Designing a minibinder against XisI

The target was XisI, a protein from Bacteroidota, although the sequence used may cover only one domain of it. The binding site combined a helical patch, a few neighbouring hydrophobic side chains, a pair of arginines and a stretch rich in acidic residues.

Target sequence: MEKIEKYQNIIIEWLEAFAKRSKLANMPNVENKVIVDKKNGSFQLLRIGWEGDRYVFSVVFHFDIKNGKVWFQRNITEYDVVDDLIEMGIPPSDIVLGFQPPYARKYTGLAVA

The starting design was a 76-residue minibinder: SLPPLNLEEIAKIFEKYDDEIAVLSEALAAAEKEVAESGSDAAKKRAYRLSDEISELKIHKKSLARVIAKRLKKQQ

The predicted pose of the binder on its target:
């Protein structure tokens, strides 16, 4: 339980910091919104709004806590998120790249499940 | 413990990413041609969706390449 809470706090802190530093000065009608569900262990960053005439509603990042591990389920950026999480204290053995097919995970040096 | 790296299997994984991207890129080019010829709203929405799918696959491919490269550096 203490480990799970630590991982959740790291994820929340990381998402909030990313949302602040990725502000889009040229897109005033687009918002970065952090969604936190500690009860179910799910966390995400949404981009919501309008890029000109295009409606944007995208999950930029999604994380789940599953069986004591962090499942990185979605990333639509080129940012090296895993490296930041390791630096903040989540060991590689507790990170799963959920968006990679299972057969590729054994080559990542991270957890496979 | 980490299984040994199977370069042939790894190459096939990356080939699968490239094949998927190529298929979607052909579909995107067709949608963009339809937009240019008719201005179809349905074609515009499909082009946006295809472009997003291609971008995400490229990100998945780069992410996998990055973590494999880091593993190789640690083993040398």
């Amino acid at each position: 339980m203490e480990k799970i809470e630590k991982y959740q706090n790291i994820i929340i802190e990381w998402l909030e910091a990313f949302a602040k530093r990725s502000k889009l000065a040229n897109m005033p009608n687009v918002e970065n919104k952090v969604i936190v569900d500690k009860k179910n262990g799910s966390f995400q960053l949404l981009r919501i709004g309008w890029e000109g005439d295009r409606y944007v509603f995208s999950v930029v990042f999604h994380f789940d806590i599953k069986n004591g591990k962090v499942w990185f389920q979605r990333n639509i950026t080129e940012y090296d998120v895993v490296d930041d999480l390791i630096e903040m204290g989540i060991p590689p053995s507790d990170i799963v790249l959920g968006f990679q097919p299972p057969y590729a995970r054994k080559y990542t040096g991270l957890a496979v499940a | 413990s980490l299984p040994p790296l199977n370069l042939e299997e790894i190459a096939k994984i990356f080939e699968k990413y490239d094949d998927e991207i190529a298929v979607l890129s052909e579909a995107l080019a067709a949608a963009e041609k339809e937009v240019a010829e008719s201005g179809s709203d349905a074609a515009k929405k499909r082009a946006y969706r295809l472009s997003d799918e291609i971008s995400e696959l490229k990100i998945h491919k780069k992410s996998l390449a990055r973590v494999i490269a880091k593993r190789l550096k640690k083993q040398q």

The binder's N-terminal loop and first helix gathered around target Y107. Its second helix ran from target R54 and R74, past I76 and F99, to the acidic E78, D80 and D83 and the nearby T108. All structures and binding effects described here were inferred by computation, and none was observed in an experiment. Each variant was made from the current lead, initially the starting design, and compared with it.

Variant 1. L2K, I10S, K70F and R71T together were predicted to diminish binding sharply. On the second helix, K70 had formed salt bridges with target D80 and D83, whereas phenylalanine only rested against D83 and I86. T71 traded a hydrogen bond to the backbone of target K106 for one to that of T108. Near the N terminus, K2 lost touch with target G109, and S10 hardly reached Y107. Losing both charge pairing and hydrophobic cover probably mattered, but the individual costs could not be separated.

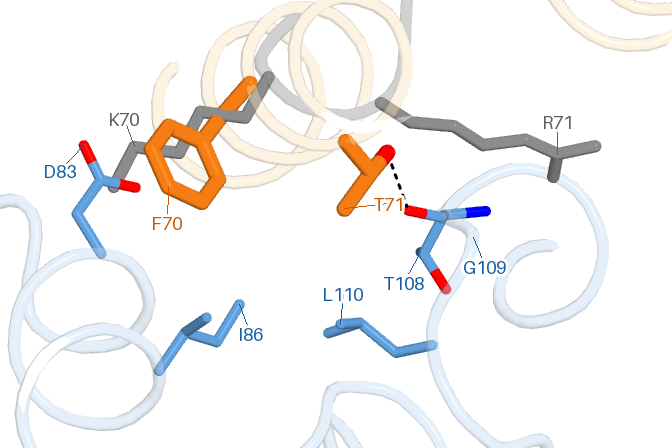
R71T and K70F near target D83, I86 and T108 to L110, with the old binder laid onto the new pose, old side chains in gray, new ones in orange and target residues in blue. The close-ups each come from a single predicted structure, whose polar contacts are dashed; the text counts only contacts that most of the models share.

Variant 2. With L5A, E9Q, K70R and R71K, predicted binding was essentially unchanged. A5 no longer reached target Y107, and Q9 stayed against that ring but lost its hydrogen bond to it and the salt bridge to K106. K71 lay against target T108 and G109 instead of bonding to the K106 backbone. R70 kept a salt bridge with target D83, so retaining a positive charge there may have helped the design absorb the other losses. The substitutions were not kept.

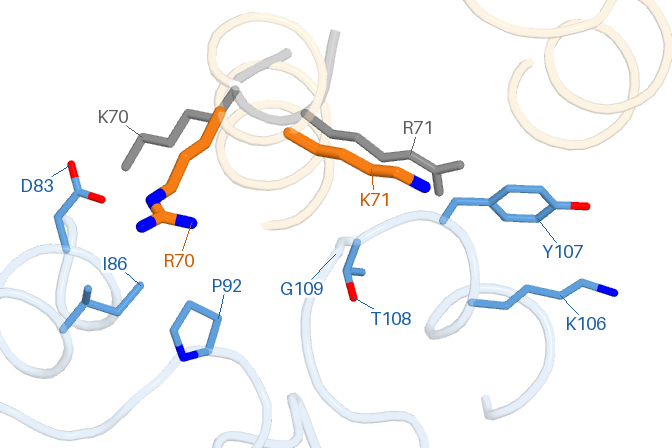
R71K and K70R, with target residues including D83, I86 and K106 to G109.

Variant 3. Q75M, in the binder's C-terminal tail, was predicted to be neutral. Neither glutamine nor methionine made lasting contact with the target, so the added hydrophobic surface presumably had nothing to bury itself against.

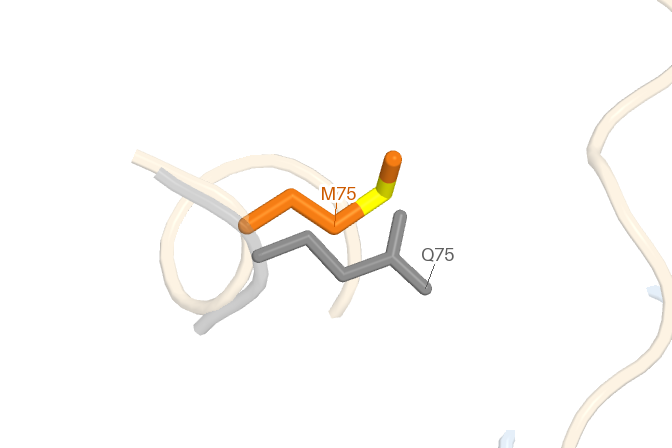
Q75M, with no target residue near enough to be drawn.

Variant 4. Q75A shortened the same side chain and left predicted binding about where it was. Alanine also stayed clear of the target, suggesting that this position had little say in the interface. Q75 was retained.

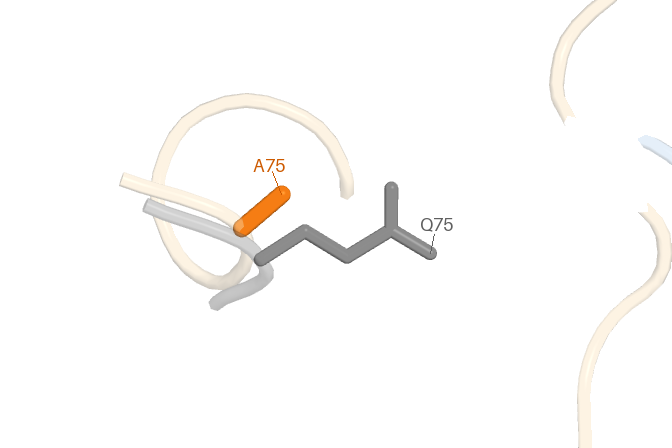
Q75A, with no target residue within drawing range.

Variant 5. L64T, on the second helix, was predicted to be strongly deleterious. Leucine had nestled against target Q100 and A104, but with threonine the complex could not be modelled reliably, so there were no new contacts to interpret. Threonine is shorter, more polar and branched at its beta carbon, next to the backbone, a shape that helices tend to disfavor. It plausibly suited both the helix and this space less well.

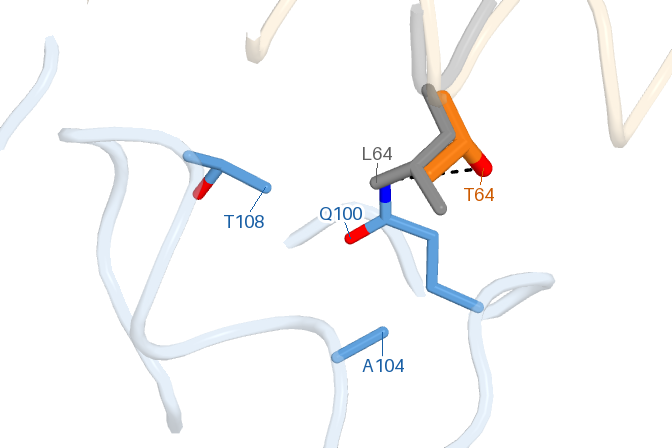
L64T beside target Q100, A104 and T108.

Variant 6. N6D, in the N-terminal loop, had no appreciable predicted effect. Aspartate is nearly the same shape as asparagine and leaned on target Y107 just as it had, while the new charge formed no salt bridge. The starting design remained the current lead.

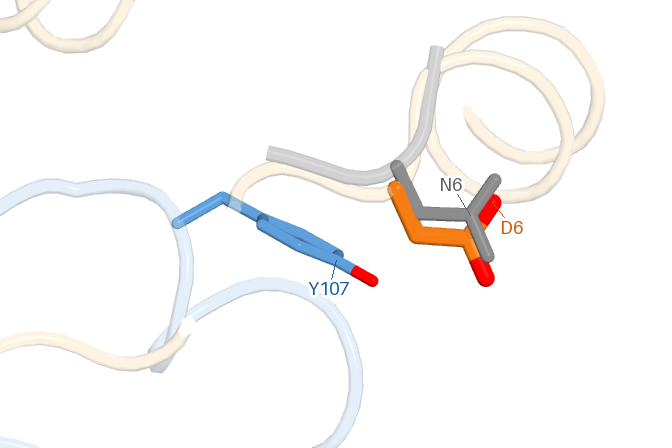
N6D beside target Y107.

Variant 7. The combination of Y17F, D52E, E56D and V67L was predicted to be neutral. Lacking a hydroxyl, F17 gave up the hydrogen bond to target Q100 and met P101 instead. E52 lost the salt bridge to target R54, while D56 preserved the one to R74. L67 touched target T108 but no longer L97. The bonds made by binder positions 17 and 52 therefore seemed dispensable in this setting, though the set offered no gain and was dropped.

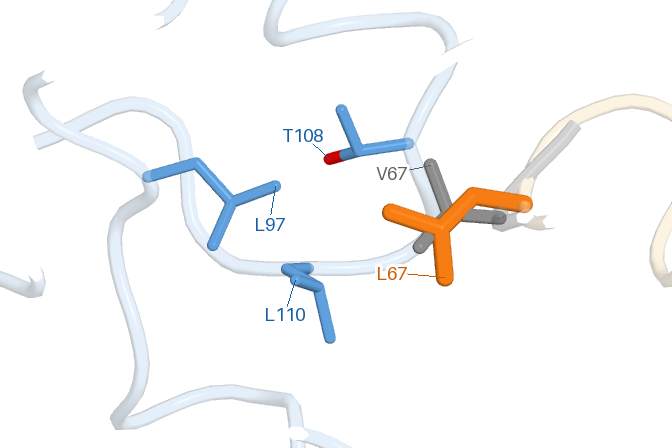
V67L among target L97, T108 and L110.

Variant 8. Predicted binding was reduced by D52K, I59H, K62Y and I68Y. K52 and Y62 each lost a salt bridge, to target R54 and E78 respectively. H59 gained hydrogen bonds to the backbone of target N75 and T77, and Y68 to that of A104 and Y107, but binder L5 and I13 both lost contact with Y107. The larger residue at 68 may have disturbed that cluster, and K52 may have been repelled by target R54. Whatever the cause, the extra hydrogen bonds did not compensate.

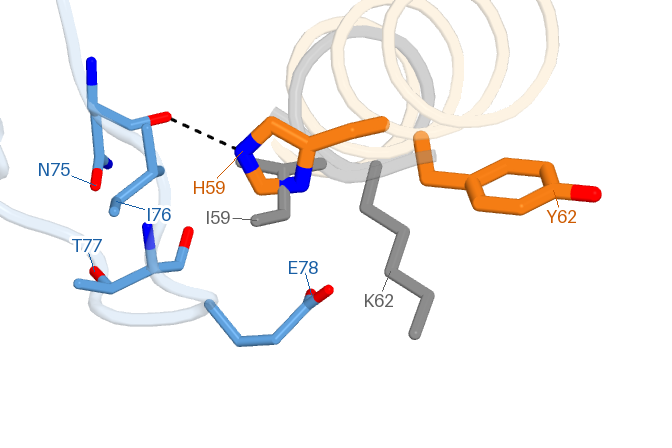
I59H and K62Y alongside target N75, I76, T77 and E78.

Variant 9. V67Q, on the second helix, was predicted to boost binding. Valine had made nonpolar contacts with target L97 and T108. Glutamine stayed against T108 and added a hydrogen bond to its backbone. Backbone groups at the end of a helix often lack partners, and the longer side chain, tipped with an amide, apparently supplied one. Since nothing else was substituted, the gain belonged to V67Q, and this variant became the current lead.

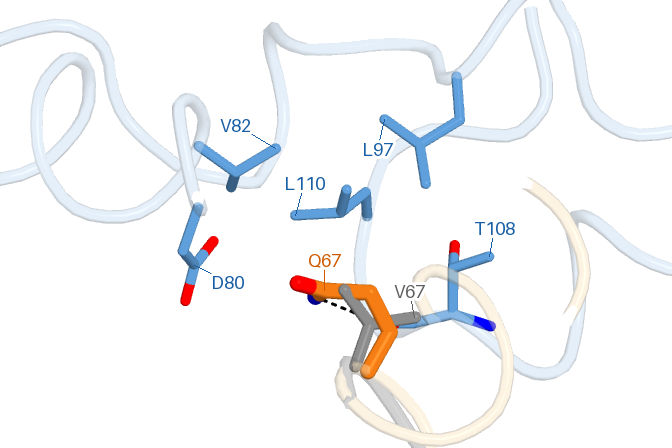
V67Q among target D80, V82, L97, T108 and L110.

Variant 10. Adding S55H to the current lead left predicted binding unchanged. Serine had made no stable contact from its place on the second helix, whereas histidine reached target I76 and hydrogen bonded to its backbone. The new contacts did not explain the flat result, although a surface hydrogen bond may do little more than replace one with water. The current lead was kept.

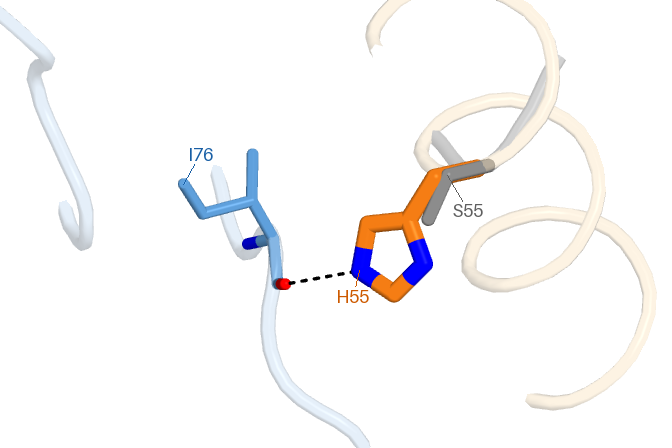
S55H beside target I76.

Variant 11. For I13W, L64T, I68Y and R71E, the predicted effect was strongly negative. W13 kept isoleucine's contacts with the target helix and added K106, and Y68 bonded to the backbone of target A104. T64 formed a hydrogen bond with target Q100 but left A104, while E71 lost the bond to the K106 backbone and only grazed the surface. L64T was a likely contributor, given its predicted effect alone, but the bulky rings and the charge reversal could have added to the cost.

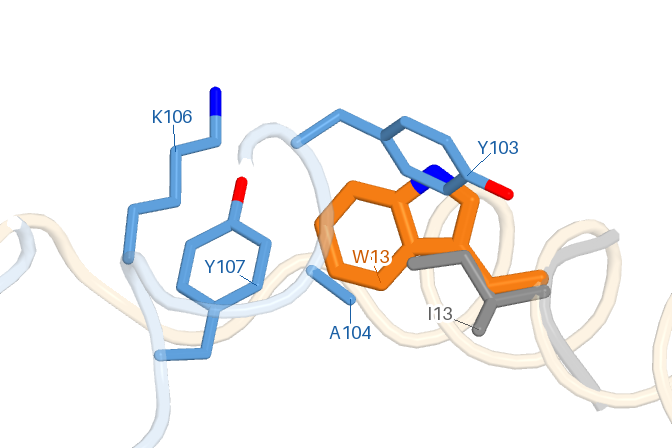
I13W against target Y103, A104, K106 and Y107.

Variant 12. I10V, K62M, L64I and R71Y were together predicted to be deleterious. V10 still touched target Y107. M62 and Y71 remained against the target but gave up, respectively, the salt bridge to E78 and the hydrogen bond to the K106 backbone. I64 reached target Q100 but not A104. Isoleucine is hydrophobic like leucine but beta-branched like threonine, hinting that shape mattered at 64, although this variant did not isolate it.

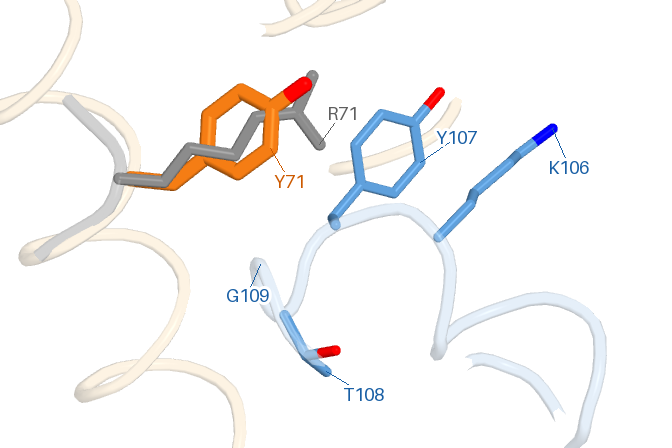
R71Y near target K106, Y107, T108 and G109.

Variant 13. With E9Q, I13M, K62Q and K70H, predicted binding was greatly reduced. M13 met the same target residues as isoleucine, but the other substitutions all removed salt bridges: Q9 to target K106, Q62 to E78, and H70 to both D80 and D83. Histidine is shorter than lysine and mostly uncharged, and it only brushed D80. Because E9Q had been tolerated in variant 2 and position 70 had also lost its charge in variant 1, K70H was a reasonable suspect.

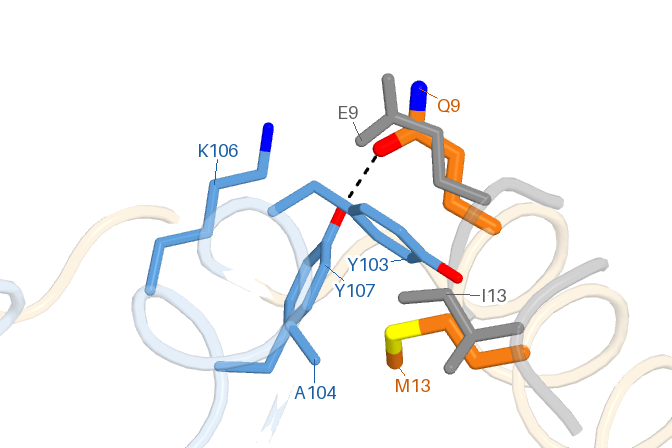
I13M and E9Q beside target Y103, A104, K106 and Y107.

Variant 14. On its own, R71Q was predicted to be neutral. Glutamine lay against target T108 and G109 without arginine's hydrogen bond to the K106 backbone. Neither that bond nor the positive charge seemed necessary, so their loss was unlikely by itself to explain variants 1, 11 and 12. The current lead kept R71.

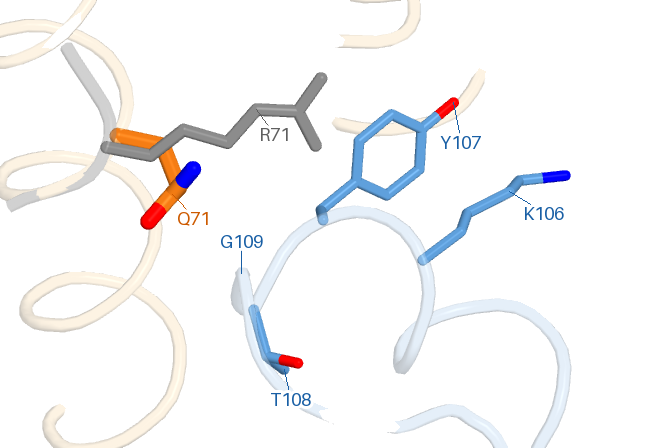
R71Q near target K106, Y107, T108 and G109.

Variant 15. Y17Q, Y48E, S63M and L64H made little difference to predicted binding. Q17 lost the hydrogen bond to target Q100, and target R54 lost its contacts with binder positions 48 and 52. M63 kept target F99 and extended to N75, while H64 held on to A104 but not Q100. Histidine, like leucine, is unbranched at the beta carbon, which may explain why it was tolerated, though M63 could also have offset a loss. None of these was carried forward.

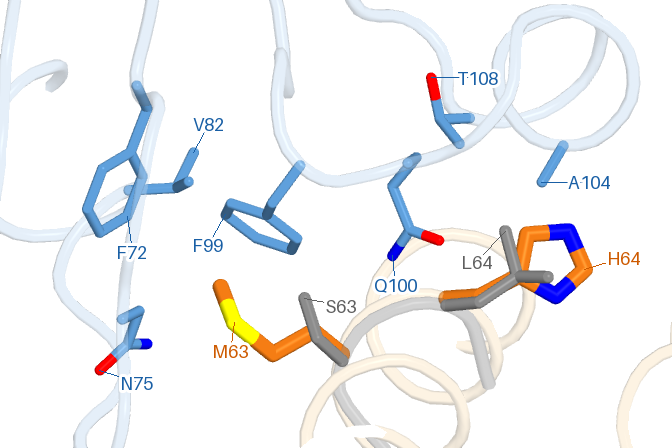
S63M and L64H, with target residues including N75, F99, Q100 and A104.

Variant 16. N6D, R46L, Y48W and S55H together were predicted to be beneficial. D6 remained against target Y107, and position 46 stayed off the interface. W48 offered target R54 a larger ring, a good surface for arginine's flat, charged tip. H55 bonded to the backbone of target I76, while binder I59 and R66 gained contacts with E78. N6D and S55H had each appeared neutral alone, so the gain may have come from W48, from an indirect effect of L46, or from the combination. All four joined Q67 in the current lead.

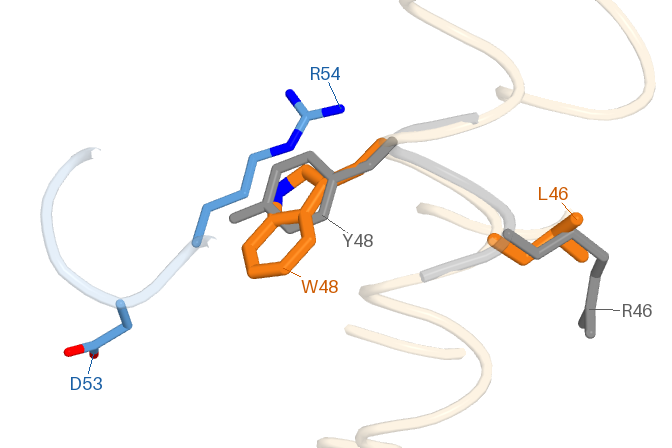
Y48W and R46L, with target D53 and R54.

Variant 17. After K62V, predicted binding was about the same. Valine lost lysine's salt bridge with target E78 and made no steady contact in its place. That charge pair thus appeared to contribute little, suggesting that its loss was not the main problem in variants 8, 12 and 13. K62 was retained.

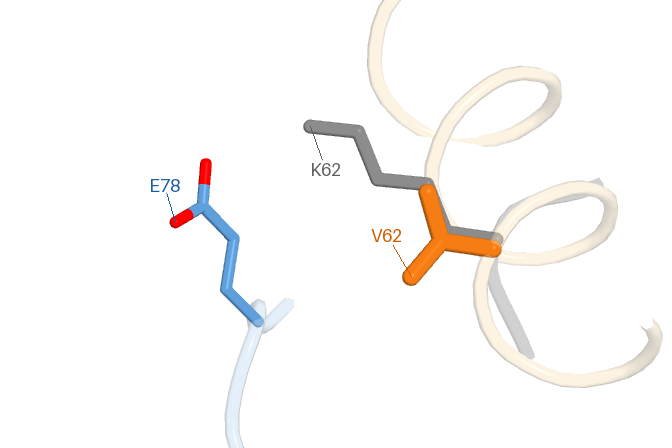
K62V near target E78.

Variant 18. A22S, on the first helix, had a negligible predicted effect. Neither residue engaged the target, and the added hydroxyl apparently mattered little away from the interface. The current lead stayed as it was.

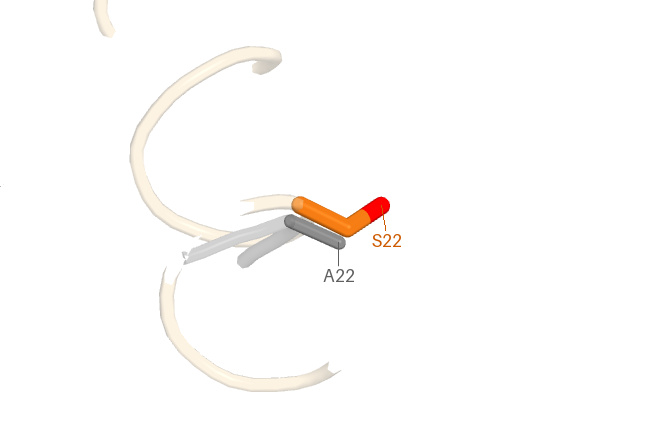
A22S, with no target residue close enough to appear.

The best design overall was variant 16, which carried N6D, R46L, Y48W, S55H and V67Q. Its predicted binding was improved over the starting design, and its interface was modelled with confidence.

Final sequence: SLPPLDLEEIAKIFEKYDDEIAVLSEALAAAEKEVAESGSDAAKKLAWRLSDEIHELKIHKKSLARQIAKRLKKQQ

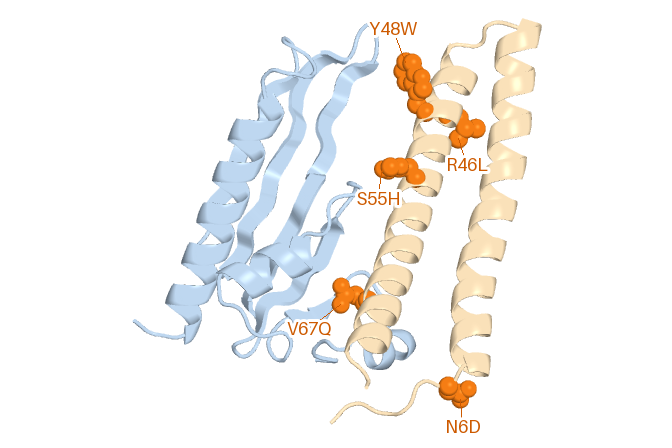
The whole final complex, with the target in pale blue, the binder in pale orange and the side chains that differ from the start as orange spheres.

For this target, the predictions pointed most clearly to binder positions 64, 67 and 70 on the second helix. They favored leucine at 64, against target Q100 and A104, with histidine tolerated in one combination, and glutamine at 67, where it could bond to the backbone of target T108. They also appeared to favor lysine or arginine at 70, facing target D80 and D83, although that position was never changed alone. Tryptophan at 48, against target R54, and histidine at 55, beside I76, were favored only as part of a group.

The best model also kept hydrophobic I10, I13 and I68 around target Y107. Every variant that altered one of them had reduced predicted binding, but always alongside other substitutions. An acidic residue at binder position 56 faced target R74, H60 met F99 and Q100, and R66 paired with D80, though the need for these features went untested.

The predictions argued against threonine at 64 and, less directly, against isoleucine there, tyrosine at 68 and loss of the positive charge at 70. They were largely indifferent to the substitutions at 22 and 75, and to removing the salt bridge at 62 or the hydrogen bond at 71. On balance, they favored preserving the hydrophobic fit and the charge at 70, and rewarded an added hydrogen bond only in certain places.